Mutations in a nanobody designed against a Hydrogenimonas DUF309 domain-containing protein

Target sequence: MGEACKTFIQLIKKCEYYEAHEVLEDIWFPRRFEKDEEILIIKGFINASVAFELVKKGRMEAAKKAWNVYLKYSPLLENSTSEHLPIYKEIEKLLEQKYEQLFRS

Starting nanobody, numbered sequentially along the chain: QVQLVESGGGLVQPRGSLRLSCAASGFTSSIIIMSWYRQAPGKEREMVSTIRMRSGATNYSDSVKGRFTISRDNAKNTVYLHMNSLKPEDTAVYYCNAYNPFSDPWGQGTQVTVSS

The predicted pose of the binder on its target:
């Protein structure tokens, strides 16, 4: 989990959003039907990177739908007891900064 | 309307072979992963095989490694499952799944029965 999150951060910073969603998808996809808190948190992160890729492709309505999935699950960070919480918070901050750059410009 | 249509199931002898097909239609965004799952009576659904449609990278459960092969035809949005050396424990309903970030539907399933 931790190494995948570090790679995700670097790819988001490089605007490589398609590659970013794949890194977390590799962990999420086999477990995607679980209602585990960490699986839902990373589902949110995956959908944020999908939203940014869709902005690059000019598909703004689909991008908004994907961002809404991120917003659905980002509140789970407030009460999380995960050992990975520090890097999840780093991701949350980065994704919200990117959102402001891409959706409000 | 997103649709997945499975075919190729049936009754087969032990050590026999079958080929399953799943054709996807109605997707407005590219499919990322297509998969085969199966569910035997009284058991939970389990993954059999997955394929990433762009790269062709495959994954198999340990129970089917070396016996089953997944393949894809991107032009038709279709995947195949070649099942060889079939065993009675392979008896299940086989479900196709196609995933992208907006849609993760299932097919209706096709019955595979391996007689004991």
């Amino acid at each position: 989990m931790g190494e995948a999150c570090k790679t995700f951060i670097q790819l988001i910073k490089k605007c490589e959003y398609y590659e970013a969603h794949e890194v977390l998808e590799d962990i999420w996809f086999p477990r995607r039907f679980e209602k585990d808190e960490e699986i839902l948190i990373i589902k949110g992160f995956i959908n944020a990177s999908v939203a940014f890729e869709l902005v690059k492709k000019g598909r703004m309505e689909a991008a908004k739908k994907a961002w809404n999935v991120y917003l659905k699950y980002s509140p789970l960070l407030e009460n999380s007891t995960s050992e990975h919480l520090p890097i999840y918070k780093e991701i949350e901050k980065l994704l919200e900064q990117k959102y402001e750059q891409l959706f409000r410009s | 309307q997103v649709q997945l249509v499975e075919s190729g199931g049936g009754l087969v002898q032990p050590r026999g072979s079958l080929r399953l097909s799943c054709a996807a239609s109605g997707f407005t965004s590219s499919i990322i992963i297509m998969s085969w799952y199966r569910q035997a009576p009284g058991k939970e659904r389990e993954m059999v095989s997955t394929i990433r449609m762009r790269s062709g990278a495959t994954n198999y459960s340990d129970s089917v490694k070396g016996r089953f092969t997944i393949s894809r035809d991107n032009a038709k949005n279709t995947v195949y499952l070649h099942m060889n050396s079939l065993k009675p424990e392979d008896t299940a309903v086989y479900y196709c799944n196609a995933y992208n970030p907006f849609s993760d539907p299932w097919g209706q399933g096709t019955q595979v029965t391996v007689s004991s």

All structures and binding changes described here were predicted computationally, and none was measured in the laboratory.

Candidate 1 combined A57K in CDR2 with S103T in CDR3, where neither original residue had steady target contact. It was a stronger predicted binder than the starting design and became the baseline. Lys57 grazed the target's Asp26, Thr103 made no lasting contact, and the binder's Phe102 lost contact with target Ala66. A positive charge near Asp26 may have helped, but the mutations were not tested separately.

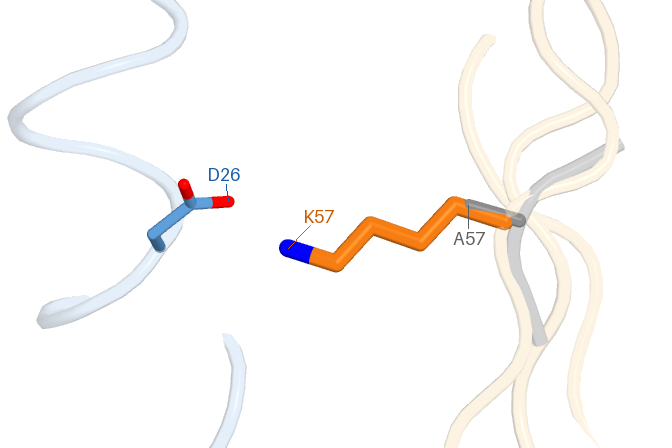
A57K near target Asp26, with the old side chain gray, the new one orange and target residues blue. In every panel, a dashed line is a polar contact in that particular model; the text counts only contacts that most of the models share.

Candidate 2 carried I33V, shortening a CDR1 residue that rested against target Phe29. Predicted binding fell sharply from the baseline, which was kept. The complex could not be modelled reliably. Valine is only one carbon smaller, suggesting that a close fit against the aromatic ring mattered.

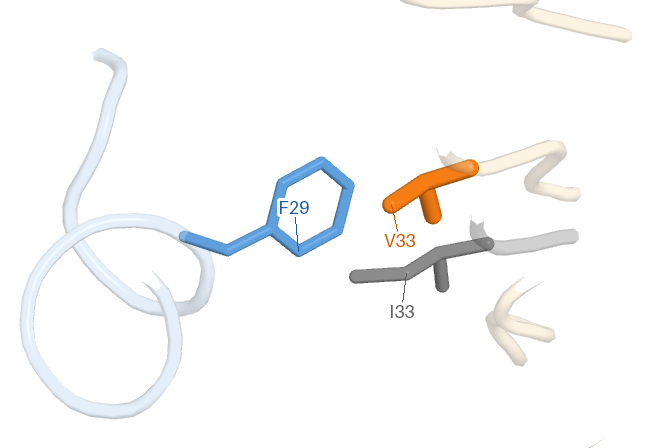
I33V beside target Phe29.

Candidate 3, D104I, replaced the CDR3 aspartate that formed a salt bridge with target Arg32. This variant probably bound much less strongly than the baseline and was dropped. No dependable binding orientation emerged, plausibly because isoleucine left the arginine without its opposing charge.

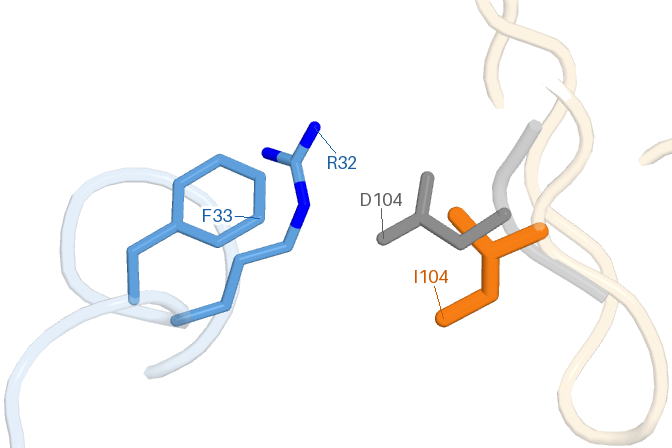
D104I with target Arg32 and Phe33.

Candidate 4 paired I33F with Y99N. Ile33 had contacted target Phe29, while Tyr99 in CDR3 had hydrogen-bonded to target Glu25 and lain against Glu25, Trp28 and Phe29. The variant was expected to bind far less tightly than the baseline and was discarded. Its placement was uncertain, and either crowding at position 33 or loss of the tyrosine could have been responsible.

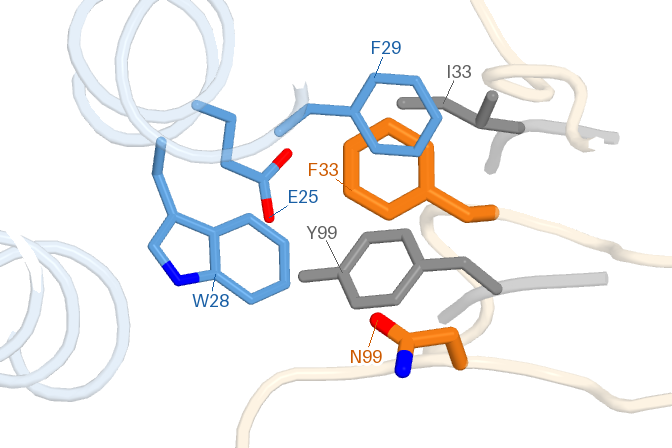
Y99N and I33F with target Glu25, Trp28 and Phe29.

Candidate 5 introduced P101F at a CDR3 proline that sat against target Val50. The mutation left predicted binding about equal to that of the baseline, and it was not adopted. Phe101 kept the Val50 contact. Elsewhere, the binder's Lys57 formed a salt bridge with target Asp26, and its Phe102 lost contact with target Leu54. Position 101 apparently had room for a larger nonpolar group.

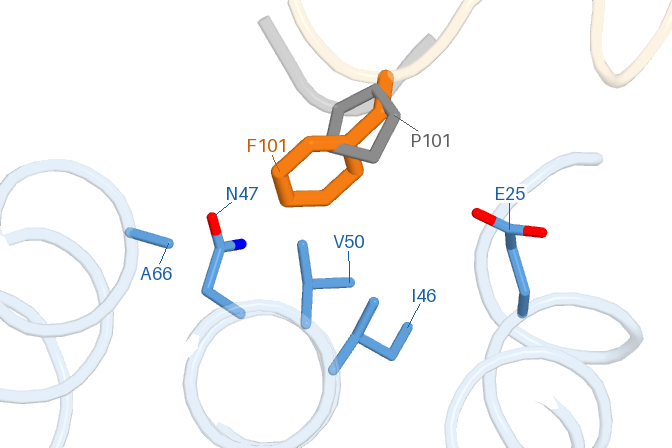
P101F among target Glu25, Ile46, Asn47, Val50 and Ala66.

Candidate 6 combined I32Y and F102N. Ile32 in CDR1 had brushed target Tyr18 and Glu25, and Phe102 in CDR3 had leaned on target Leu54. This was a far weaker predicted binder than the baseline and was set aside. Tyr32 settled against target His21 and Lys57 formed a salt bridge with target Asp26, but Asn102 had no stable partner. The binder's Ser29 also lost its hydrogen bond to target Arg59, and Pro101 left target Val50. Weakened hydrophobic contact along CDR3 was a plausible cause, though neither mutation was isolated.

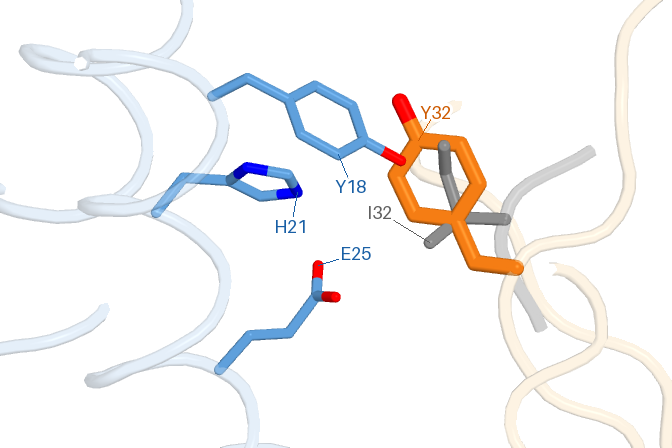
I32Y with target Tyr18, His21 and Glu25.

Candidate 7, F102W, enlarged the binder's ring next to target Leu54. Modelled binding dropped steeply, and the baseline stood. With no trustworthy complex to inspect, the cause was unclear, but tryptophan may have been too bulky for this helical surface.

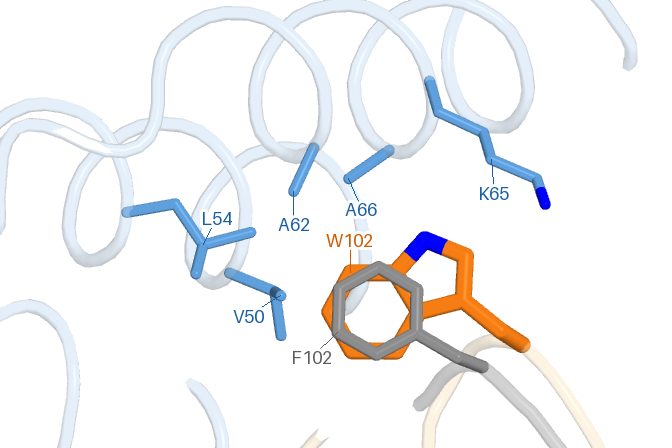
F102W among target Val50, Leu54, Ala62, Lys65 and Ala66.

Candidate 8 joined I33Y and P101L, at the residues contacting target Phe29 and Val50, respectively. It probably bound much more weakly than the baseline and was not retained. No clear binding mode was found. Because position 101 had accepted phenylalanine and position 33 had been sensitive even to valine, I33Y was the likelier cause.

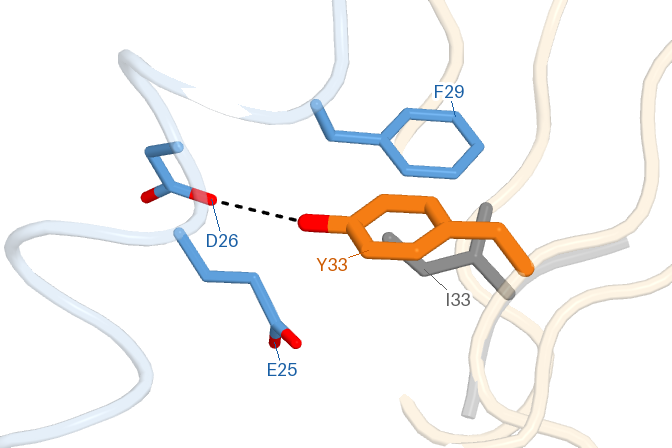
I33Y with target Glu25, Asp26 and Phe29.

Candidate 9 combined the reversion K57A with F102Y. Lys57 had lightly touched target Asp26, and Phe102 had contacted target Leu54. The variant was expected to bind far less tightly than the baseline, which remained in place. It could not be positioned with confidence. Since the starting design had formed an interface with Ala57, a hydroxyl ill suited to the nonpolar patch was the more plausible explanation.

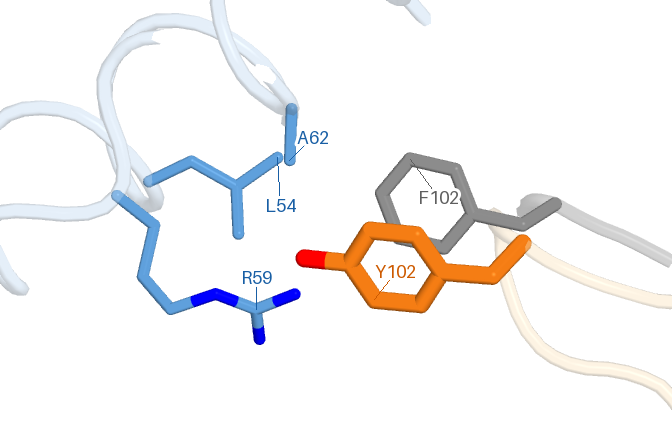
F102Y with target Leu54, Arg59 and Ala62.

Candidate 10 carried N97L and Y99M in CDR3. Asn97 had hydrogen-bonded to target Arg32, and Tyr99 had engaged target Glu25, Trp28 and Phe29. The pair rendered the binder much less potent in the prediction, so the baseline was kept. The modelled arrangement was unreliable. Neither replacement could readily reproduce the original hydrogen bonds, and either loss may have mattered.

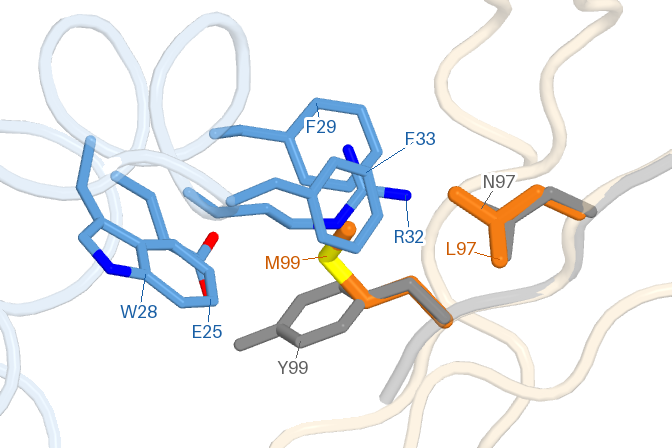
Y99M and N97L, overlaid on the earlier design's pose, with target Glu25, Trp28, Phe29, Arg32 and Phe33.

Candidate 11 paired Y99F with F102H, altering the tyrosine hydrogen-bonded to target Glu25 and the phenylalanine beside target Leu54. It was a much weaker predicted binder than the baseline and was dropped. No convincing complex formed. Removing the hydroxyl, placing a polar ring against leucine, or both could have accounted for this.

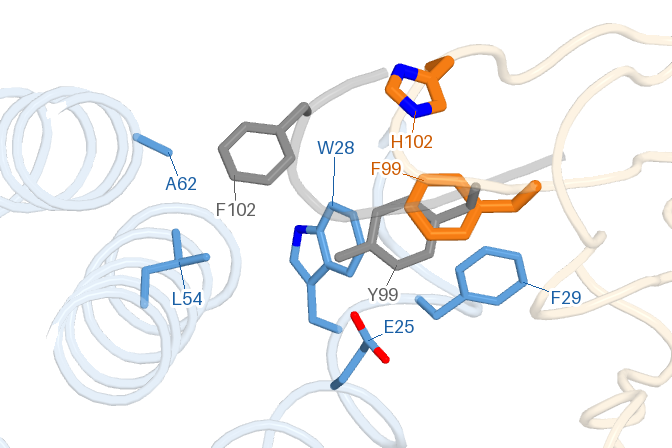
Y99F and F102H with target Glu25, Trp28, Phe29, Leu54 and Ala62.

Candidate 12 combined S29D and F102N. Ser29 in CDR1 had hydrogen-bonded to target Arg59, and Phe102 had rested on target Leu54. Predicted binding went down greatly, leaving the baseline unchanged. The orientation was unresolved, so any pairing of aspartate with Arg59 could not be assessed. F102N, shared with candidate 6, was the common suspect.

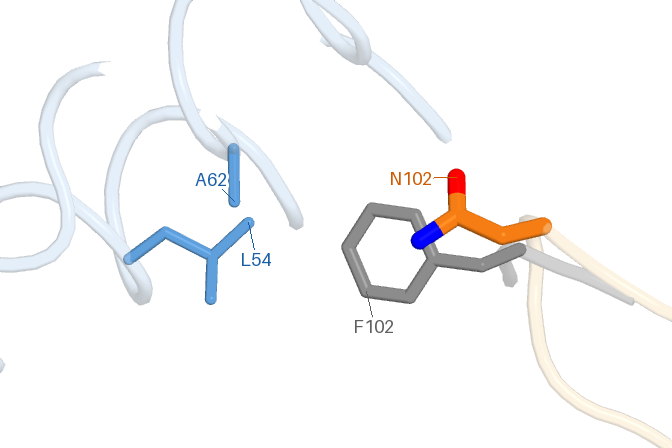
F102N with target Leu54 and Ala62.

Candidate 13, S35H, changed a small CDR1 residue in marginal contact with target Phe29. The variant probably bound far less strongly than the baseline and was discarded. It yielded no reliable structure of the complex. The slight original contact explained little, although histidine may have overfilled a tight space.

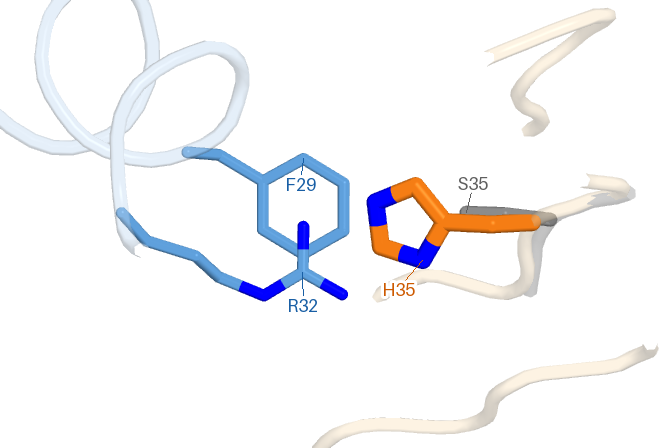
S35H, overlaid on the earlier design's pose, with target Phe29 and Arg32.

Candidate 14 carried Y99G and D104H. Tyr99 had contacted target Glu25, Trp28 and Phe29, and Asp104 had paired with target Arg32. It was expected to bind much less tightly than the baseline and was not pursued. Its position on the target was poorly defined, consistent with losing both the aromatic side chain and the negative charge.

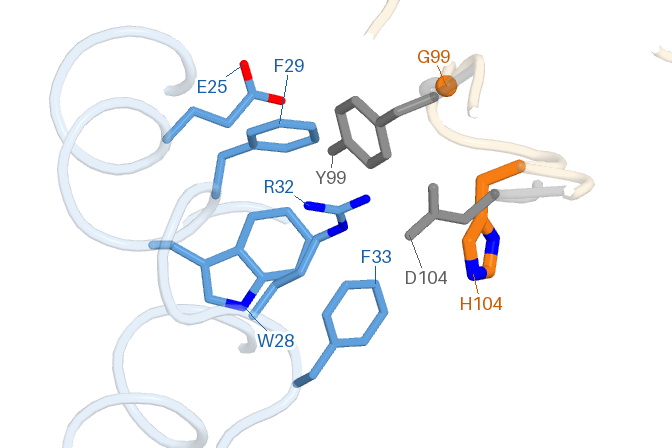
D104H and Y99G, overlaid on the earlier design's pose, with target Glu25, Trp28, Phe29, Arg32 and Phe33.

Candidate 15, N97F, replaced the asparagine hydrogen-bonded to target Arg32. The mutation made the binder far less potent in the model, and the baseline was retained. No credible interface was obtained. As with leucine in candidate 10, a larger nonpolar residue probably could not stand in for the amide.

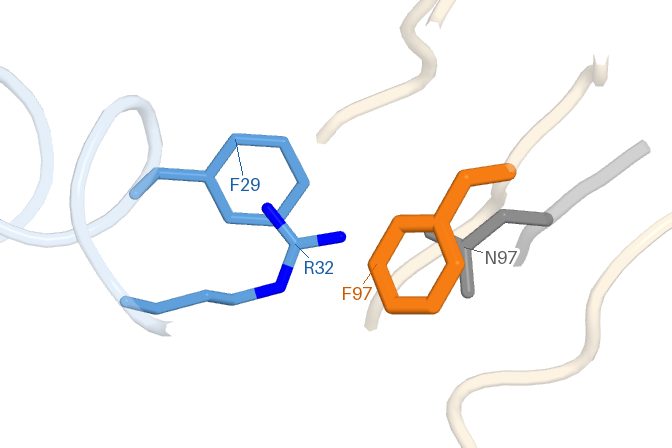
N97F with target Phe29 and Arg32.

Candidate 16 carried Y99F alone, removing the hydroxyl from the tyrosine that contacted target Glu25, Trp28 and Phe29. It was a far weaker predicted binder than the baseline and was set aside. Although the ring remained, the complex was not confidently modelled. This pointed to the hydrogen bond with Glu25, which every replacement at position 99 would have compromised.

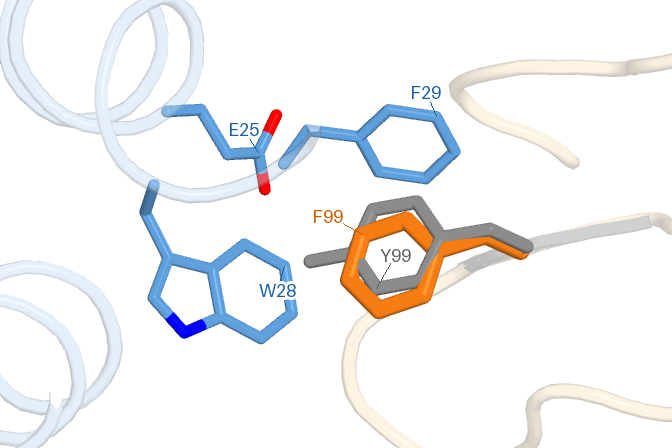
Y99F with target Glu25, Trp28 and Phe29.

Candidate 17, I32L, changed the branching of the residue that skimmed target Tyr18 and Glu25. Predicted binding went up, and this variant became the baseline. Leu32 kept those light contacts and added one with target His21. Its shape may have fitted the helix better, but such faint contacts did not fully explain the gain.

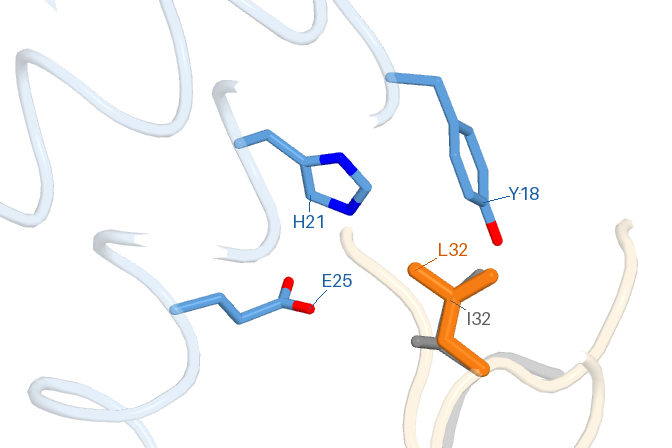
I32L with target Tyr18, His21 and Glu25.

Candidate 17 was the best design overall, carrying I32L, A57K and S103T. It was predicted to bind far better than the starting nanobody, with moderate confidence in the interface.

Final sequence: QVQLVESGGGLVQPRGSLRLSCAASGFTSSILIMSWYRQAPGKEREMVSTIRMRSGKTNYSDSVKGRFTISRDNAKNTVYLHMNSLKPEDTAVYYCNAYNPFTDPWGQGTQVTVSS

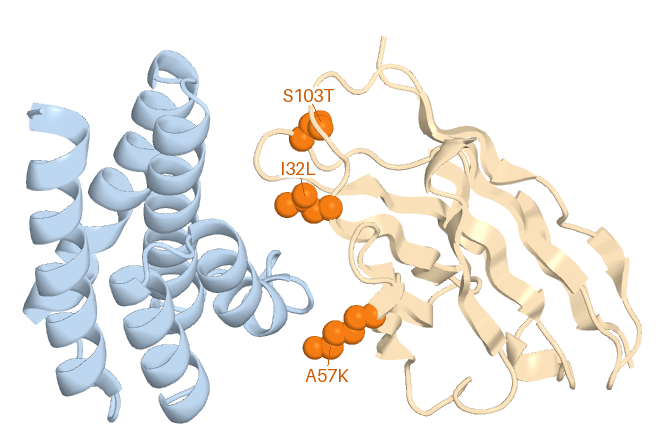
The final complex, with the target pale blue, the binder pale orange and side chains that differ from the start shown as orange spheres.

Overall, the predictions favored a close fit around the target's Phe29, supported by polar contacts. The binder needed Ile33 against that ring and Tyr99 across Trp28 and Phe29, with its hydroxyl bonded to Glu25. Target Arg32 was best served by the negative charge of Asp104 and hydrogen bonds from Asn97 and the framework's Tyr37. The target's acidic Glu22, Glu25 and Asp26 were matched by positive side chains, with Arg52 forming salt bridges to each and Lys57 to Asp26. The binder's Arg54 and Trp106 lay against target Tyr18 and Phe33, respectively, but Tyr37, Arg52, Arg54 and Trp106 were never varied.

The target's nonpolar Val50, Leu54 and Ala62 suited proline or phenylalanine at binder position 101 and phenylalanine at 102, which contacted Ala62 rather than Leu54 in the final model. Leucine was preferred at position 32 and the small serine at 35, while Ser29's hydrogen bond to target Arg59 was absent from the final design and seemed dispensable. The predictions argued against resizing Ile33, enlarging Ser35 or Phe102, removing the Tyr99 hydroxyl, or making positions 97 and 104 nonpolar. Polar residues at 102 also appeared unfavorable, although they were tested only alongside other mutations.